A surface that sets an exposed strand edge beside a helix poses two chemical problems at once: its backbone groups need hydrogen-bond partners in the proper geometry, and its nonpolar side chains must be covered without stranding the charges around them. The site considered here was of this kind, and belonged to shikimate kinase from Pseudomonadota. All structures and outcomes came from computational prediction, and none was confirmed by experiment.

The target sequence was: MKSQHIFLVGPMGAGKTTIGKHLAGLLGLSFIDVDSEIETRAGADIQWIFDMEGEAGFRERESKVLADLVADKQPKVIATGGGIVLSGDNRGILQASGLVVYLSATFEQLVERTKRDKTRPLLQVDDREAVIKQLIETRSPLYNQVADLVFPSGSTQPLKLAKKLAEAVSSL

The starting design, a 73-residue minibinder, was: SFEELEEAFLEFFDEYLADYEDDKPVDLEAMFDLIDARLREEFGDEYDEEASDFFFVEQIKRMIIERRARRRR

The two are predicted to dock like this:
């Protein structure tokens, strides 16, 4: 019998870690953050990996971590990086290995939530708003394509919505 | 009554889905907020939020099953 993971996809600043940890607690599942796992395995933060290996090196590590996590059949809640959907192979793995939940956010929400974030190398540029707009434009179709459900990060009661989702998943 | 609320919930849910694009995932909050607002308007003081929450959870389950079935085709 195949195990079913729960993946959170969506742009940086959408709340994947916060909602993911809450869902995991409600479901009695382990919580894993792919970006944190990349850092643990590398012994370095993501900015260092980007500086030394470039984006291509980071994406290779990202795909390898995803493949390893789904090979472990124990069901987990897995928060993914904003760019994980850029690889068609990754999209296939996500769809084959569990329920995919897209945490959506508006441009304004993402600008506000990331304005002091120094952990995301793609945002360490002069015009952060232009980068965020381009990321939304290029990636939102991919998030919509891969996802089973959308969970808006601007929900007025996000924990209550997460509880309803957990109840639905538990009774499948 | 519980049965009247269920019938209204399912009617509004089906109306929401009739306008929804088949290839996009359902926005959970937008769907709930629209149906909740219409139910509150229809039932007023008789609105039972706990029953509505129960029906909402059941529809999330239905949507997950249907969307994954479509992907297998």

In the starting model, binder residues V26 and L28 formed backbone hydrogen bonds with V150 on the target strand. The binder's third helix lay against the target helix bearing K164 and A168, with salt bridges running from binder D53 to target K164 and from binder R68 and R71 to target D148. Each trial altered the binder and was compared with the baseline, the best design up to that point.

Trial 1 combined P25K with K61Y and was predicted to weaken binding greatly. Binder P25 had rested against target N144 and the stretch from A147 to V150, while K61 had lain along target A168, S171 and L172. The variant could not be placed with confidence, so its contacts were unknown. Losing the rigidity of proline or crowding the helix with a ring could each have been responsible.

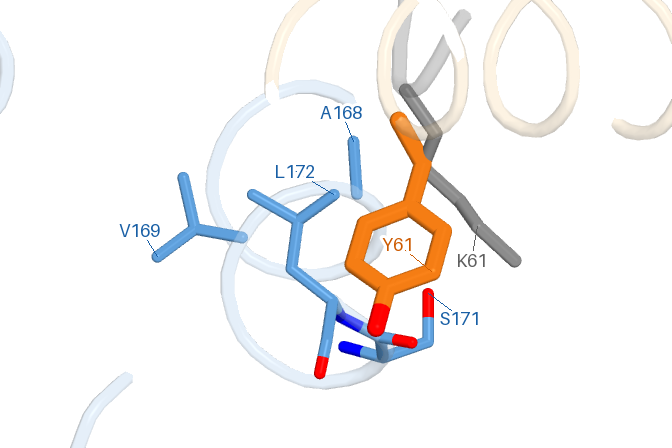
K61Y near target A168, S171 and L172, with the variant laid onto the baseline pose, the old side chain in gray, the new one in orange and target residues in blue. The close-ups each come from a single predicted structure, whose polar contacts are dashed; the description keeps to bonds found in a majority of the models.

In trial 2, I64Y and R68S were strongly disfavored by the calculation. Binder I64 had occupied a hydrophobic patch formed by target L99, L149 and L172, and R68 had bonded to both D148 and the G98 backbone of the target. No reliable pose emerged. Tyrosine may have been too large for the patch, and serine lacked the reach and charge of arginine.

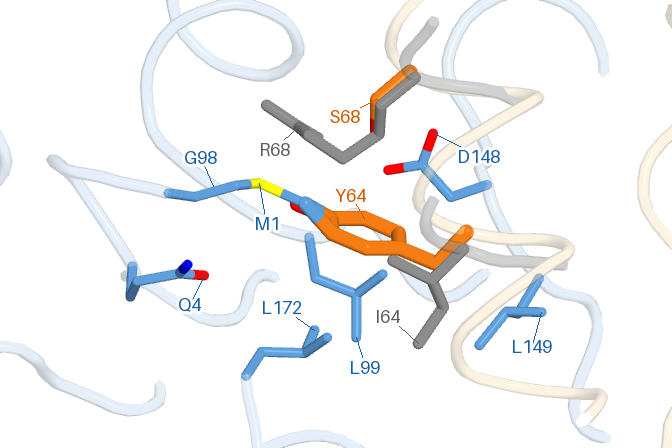
I64Y and R68S with target G98, L99, D148, L149 and L172.

Trial 3 introduced D23L and L28I, and the modelled interface improved. Binder position 23 only grazed target N144, before and after. At position 28, isoleucine kept the backbone bond to target V150 and the packing against L149, and also reached L161. This added nonpolar contact was the likelier explanation, although neither substitution was tested alone. Both entered the baseline.

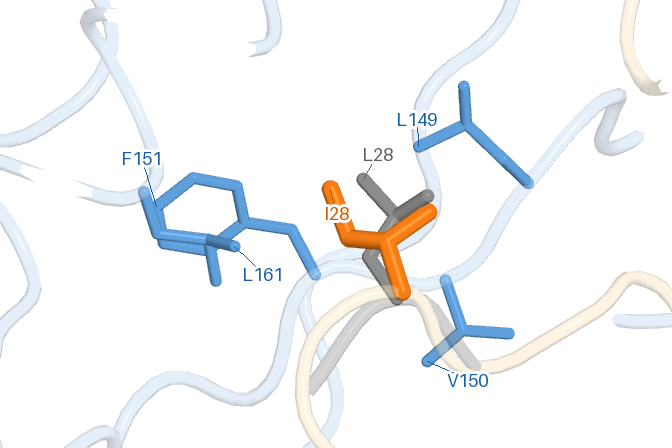
L28I among target L149, V150, F151 and L161.

The pair in trial 4, R68K and R71L, was predicted to be beneficial. Binder K68 preserved the salt bridge to target D148 and the hydrogen bond to the G98 backbone, adding another to the backbone of Q95. Binder L71 gave up arginine's bonds to target D148 and the V146 backbone, and merely skimmed the surface. The lysine may have fitted well enough to offset that loss. Both substitutions were carried forward.

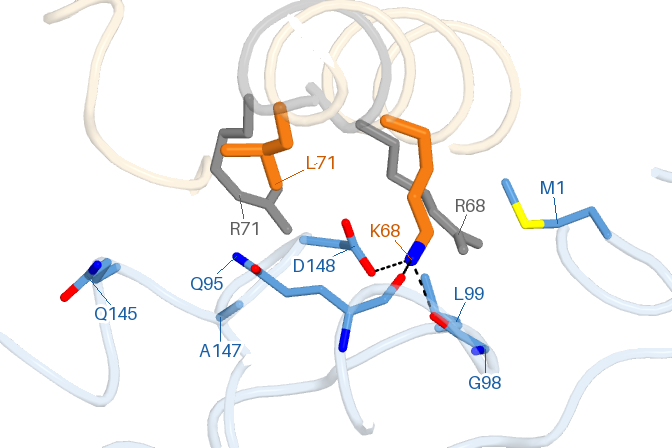
R68K and R71L beside target Q95, G98, A147 and D148.

With V26I and K61R in trial 5, the modelled interface deteriorated sharply. Binder I26 gained a backbone bond to target D148 and contact with L149, while R61 kept the lysine's packing but not its hydrogen bond to target S171. Nearby, binder D27 lost target V150 and P152, and binder I28 lost target L161. A shift along the strand may have cost more than the new contacts returned.

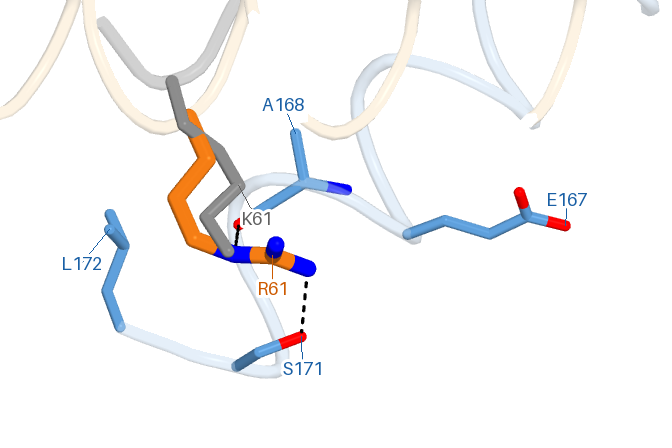
K61R with target E167, A168, S171 and L172.

Trial 6 paired D53Y with R67N, and the predicted effect was strongly negative. Binder D53 had formed a salt bridge with target K164, and R67 had donated hydrogen bonds to the target backbone at N144 and A147. The variant had no dependable placement, but removing a complementary charge and shortening a donor were both plausible causes.

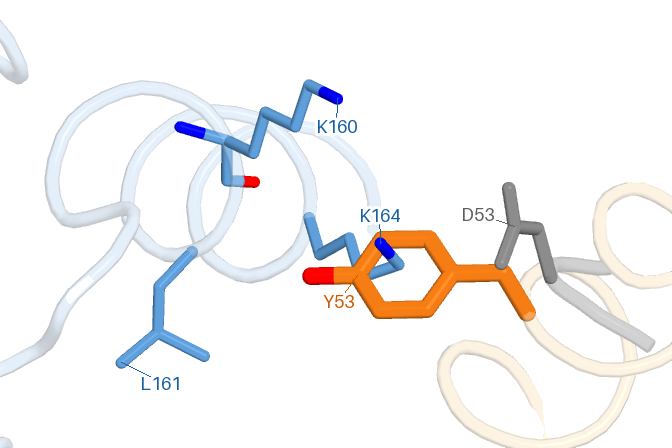
D53Y, superimposed on the baseline pose, near target K160, L161 and K164.

F56Y and R67N, in trial 7, were predicted to be highly deleterious. Binder F56 had leaned on target K164, whereas the tyrosine held no consistent contact, perhaps because its hydroxyl suited the nonpolar surroundings poorly. Binder N67 exchanged arginine's bonds to the target N144 and A147 backbone for a bond to the backbone of D148. The two effects could not be separated.

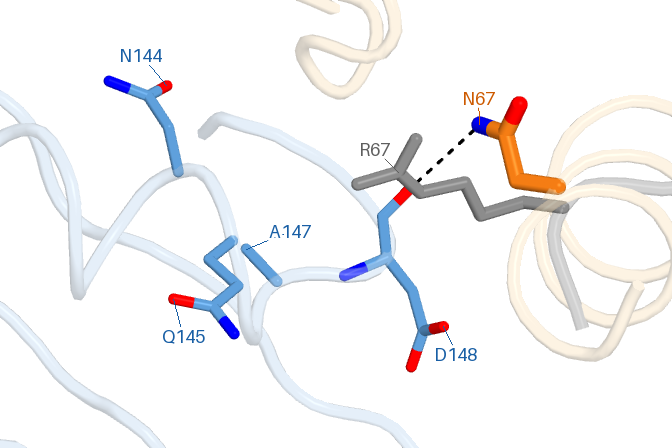
R67N beside target N144, Q145, A147 and D148.

Trial 8 tested V26I with V57W, which the calculation heavily disfavored. Binder V26 had paired with the target strand, and V57 had sat against target K164, E167 and A168. The resulting pose was too uncertain to interpret, though tryptophan may not have fitted where valine allowed the helices to approach closely.

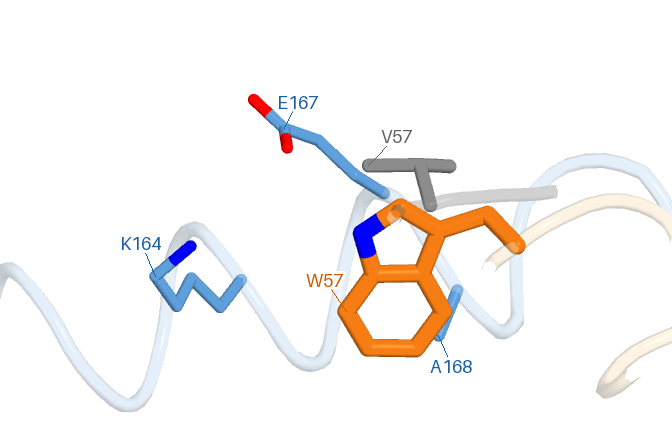
V57W with target K164, E167 and A168.

In trial 9, P25Y and E29Y were predicted to weaken binding substantially. These binder positions flanked the strand-pairing segment, with P25 covering target A147, L149 and V150, and E29 touching target P152 and hydrogen bonding to S155. The complex was no longer modelled confidently. Large rings at both ends might have kept the backbones apart.

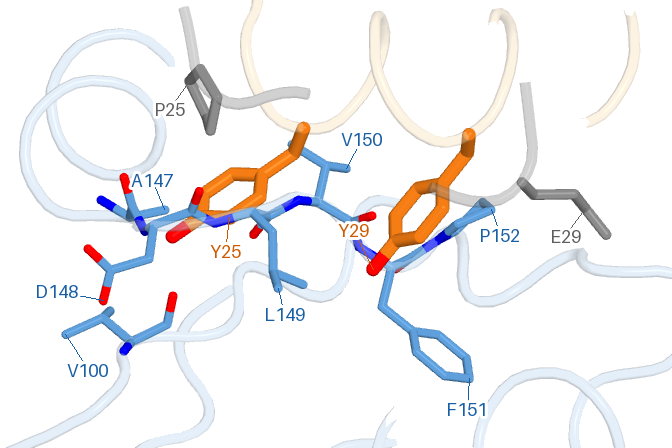
E29Y and P25Y, laid onto the baseline pose, along target A147 to P152.

Trial 10 brought together V57F and K61I, with a large negative predicted effect. The original binder residues, one helical turn apart, had both contacted target A168. No trustworthy pose was obtained. As with tryptophan earlier, a ring at position 57 may have been too bulky, but the replacement of lysine could equally have mattered.

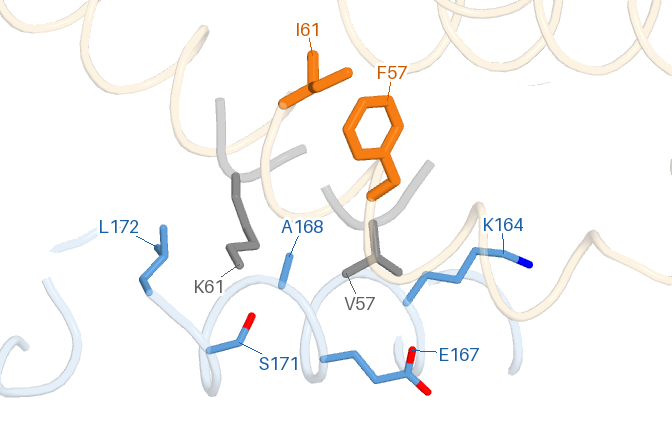
V57F and K61I, overlaid on the baseline pose, with target K164, E167, A168, S171 and L172.

After D53E and K68S in trial 11, the modelled interface deteriorated markedly. Binder E53 kept the salt bridge to target K164 and added one to K160. Binder S68, however, lost all of lysine's steady contacts, including those with target Q95, G98 and D148, and binder I64 came away from target L149. The pattern suggested that an extra ion pair at one end of the helix could not replace the attachment at the other.

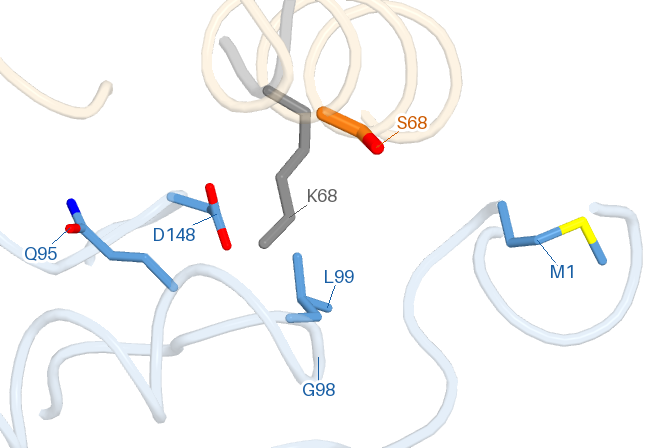
K68S with target M1, Q95, G98, L99 and D148.

Trial 12 changed the same positions through D53N and K68L, and was predicted to be severely deleterious. The substitutions removed the charges that had paired with target K164 and D148, and left no credible pose. Since both roughly preserved side-chain size, the loss of charge complementarity was a reasonable inference.

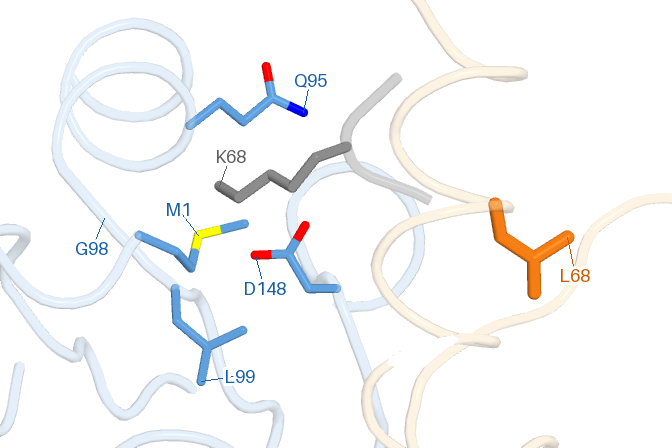
K68L, placed on the baseline pose, near target Q95, G98 and D148.

V26I and E29D, in trial 13, were strongly disfavored. Binder V26 had bonded to the backbone of target V150, and E29 had reached target S155. Each side chain changed by only one carbon, yet the binder could no longer be positioned reliably. The contacts did not explain an effect of this size.

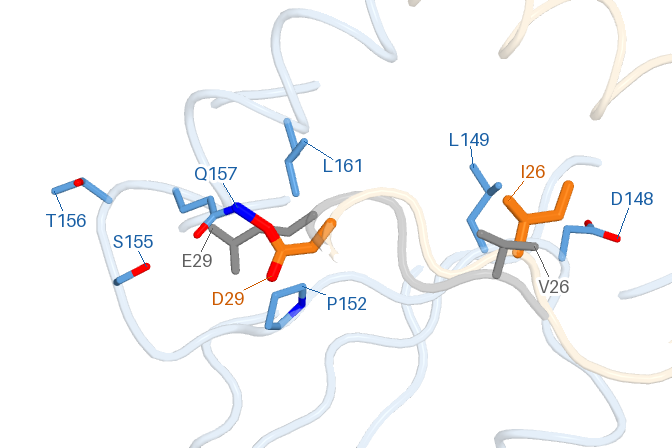
E29D and V26I with target D148, L149, P152, S155 and L161.

Trial 14 combined R67H with the reversion L71R and was predicted to strengthen binding. Binder R71 recovered its salt bridge to target D148 and bonded to the backbone of Q145 and A147. Binder H67 kept the bond to the target A147 backbone and the contact with D148, while losing N144. Further along the helix, binder F56 and I60 gained target L161 and L165, respectively, although K61 lost its hydrogen bond to target S171. Because arginine at 71 had been removed in one favored pair and restored in another, its value may have depended on its neighbors. Both substitutions joined the baseline.

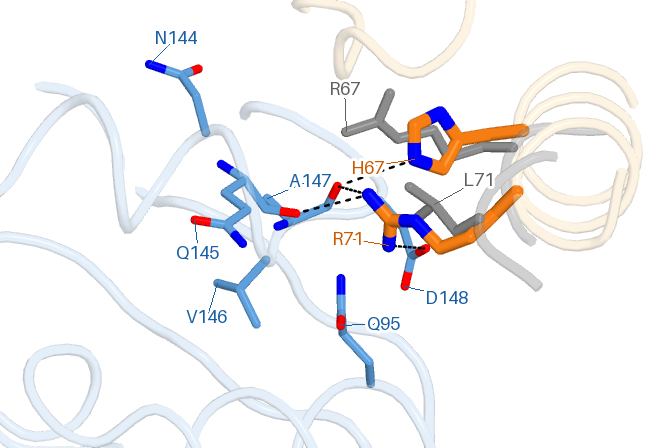
L71R and R67H beside target Q95 and N144 to D148.

For D53S and I60L in trial 15, the predicted effect was sharply negative. Binder S53 only brushed target K164, with no salt bridge, and L60 retained target L165 and A168 but also lost K164. The contact of binder F56 with target L161 disappeared too, as did the bridge from binder R71 to target D148. Releasing K164 may therefore have loosened the whole helix.

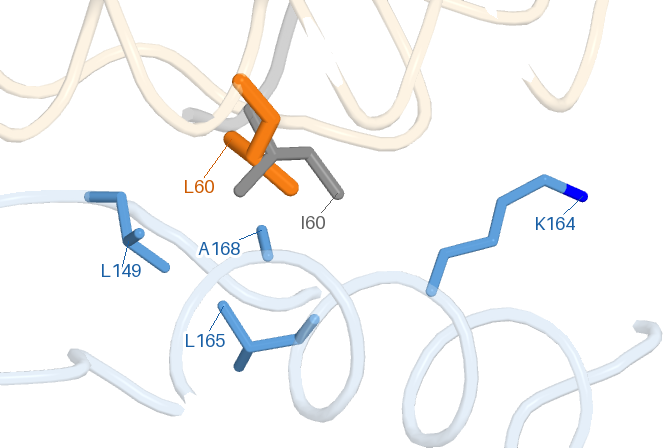
I60L among target L149, K164, L165 and A168.

Trial 16 introduced I65V and H67N, and the modelled interface deteriorated greatly. Binder V65 no longer reached target L172, and N67 bonded to the target backbone at D148 instead of A147. Asparagine at 67 had now appeared in three disfavored pairs, which suggested a poor fit without isolating its effect.

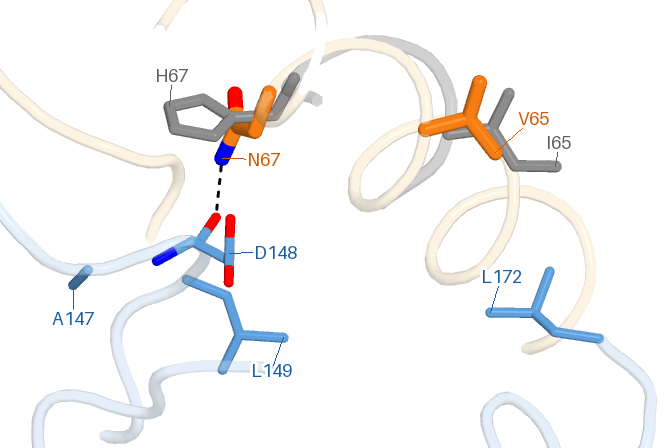
H67N and I65V with target A147, D148, L149 and L172.

In trial 17, V26I and F32W were predicted to weaken binding considerably. Binder position 32 went from having no stable contact to grazing target K164. Binder I26 again gained target D148 and L149, while D27 lost its packing and I28 lost its backbone bond to target V150. Every pair containing V26I had fared badly, consistent with a disturbance of the strand pairing, although it was never tested alone.

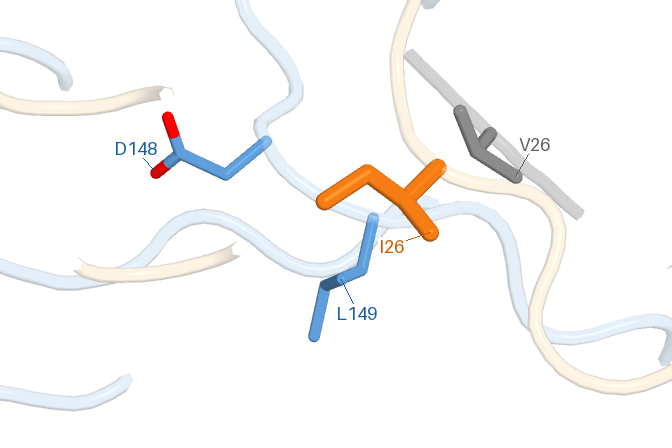
V26I beside target D148 and L149.

The best design overall was that of trial 14, which differed from the start by D23L, L28I, R67H and R68K. Its interface was modelled with confidence, and the calculation favored it over the starting design by a wide margin.

Its sequence was: SFEELEEAFLEFFDEYLADYEDLKPVDIEAMFDLIDARLREEFGDEYDEEASDFFFVEQIKRMIIEHKARRRR

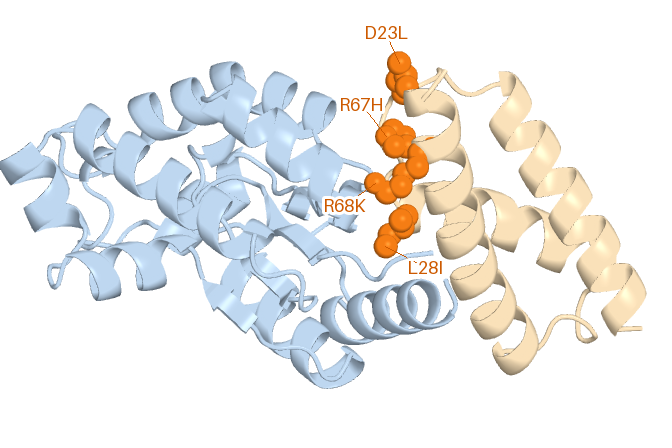
The whole final complex, with the target in pale blue, the binder in pale orange and the side chains that differ from the start as orange spheres.

Taken together, the predictions favored a binder that engaged three features, although paired substitutions left individual contributions uncertain. Along the target strand, they favored backbone bonds to V150 from binder V26 and I28, flanked by P25 and E29, with the isoleucine also reaching target L161. Against the target helix and the adjoining leucines, they favored close nonpolar packing by binder F56, V57, I60, I64 and I65, along with the long chain of K61. At the charged margins, they favored an acid at binder position 53 facing target K164, and long cationic side chains at 68 and 71 around target D148, with binder H67 bonding to the neighboring backbone. The changes to avoid were new bulky aromatics at closely packed positions, short or uncharged residues at 68, loss of the acid at 53, asparagine at 67, and even a step as small as valine to isoleucine at 26.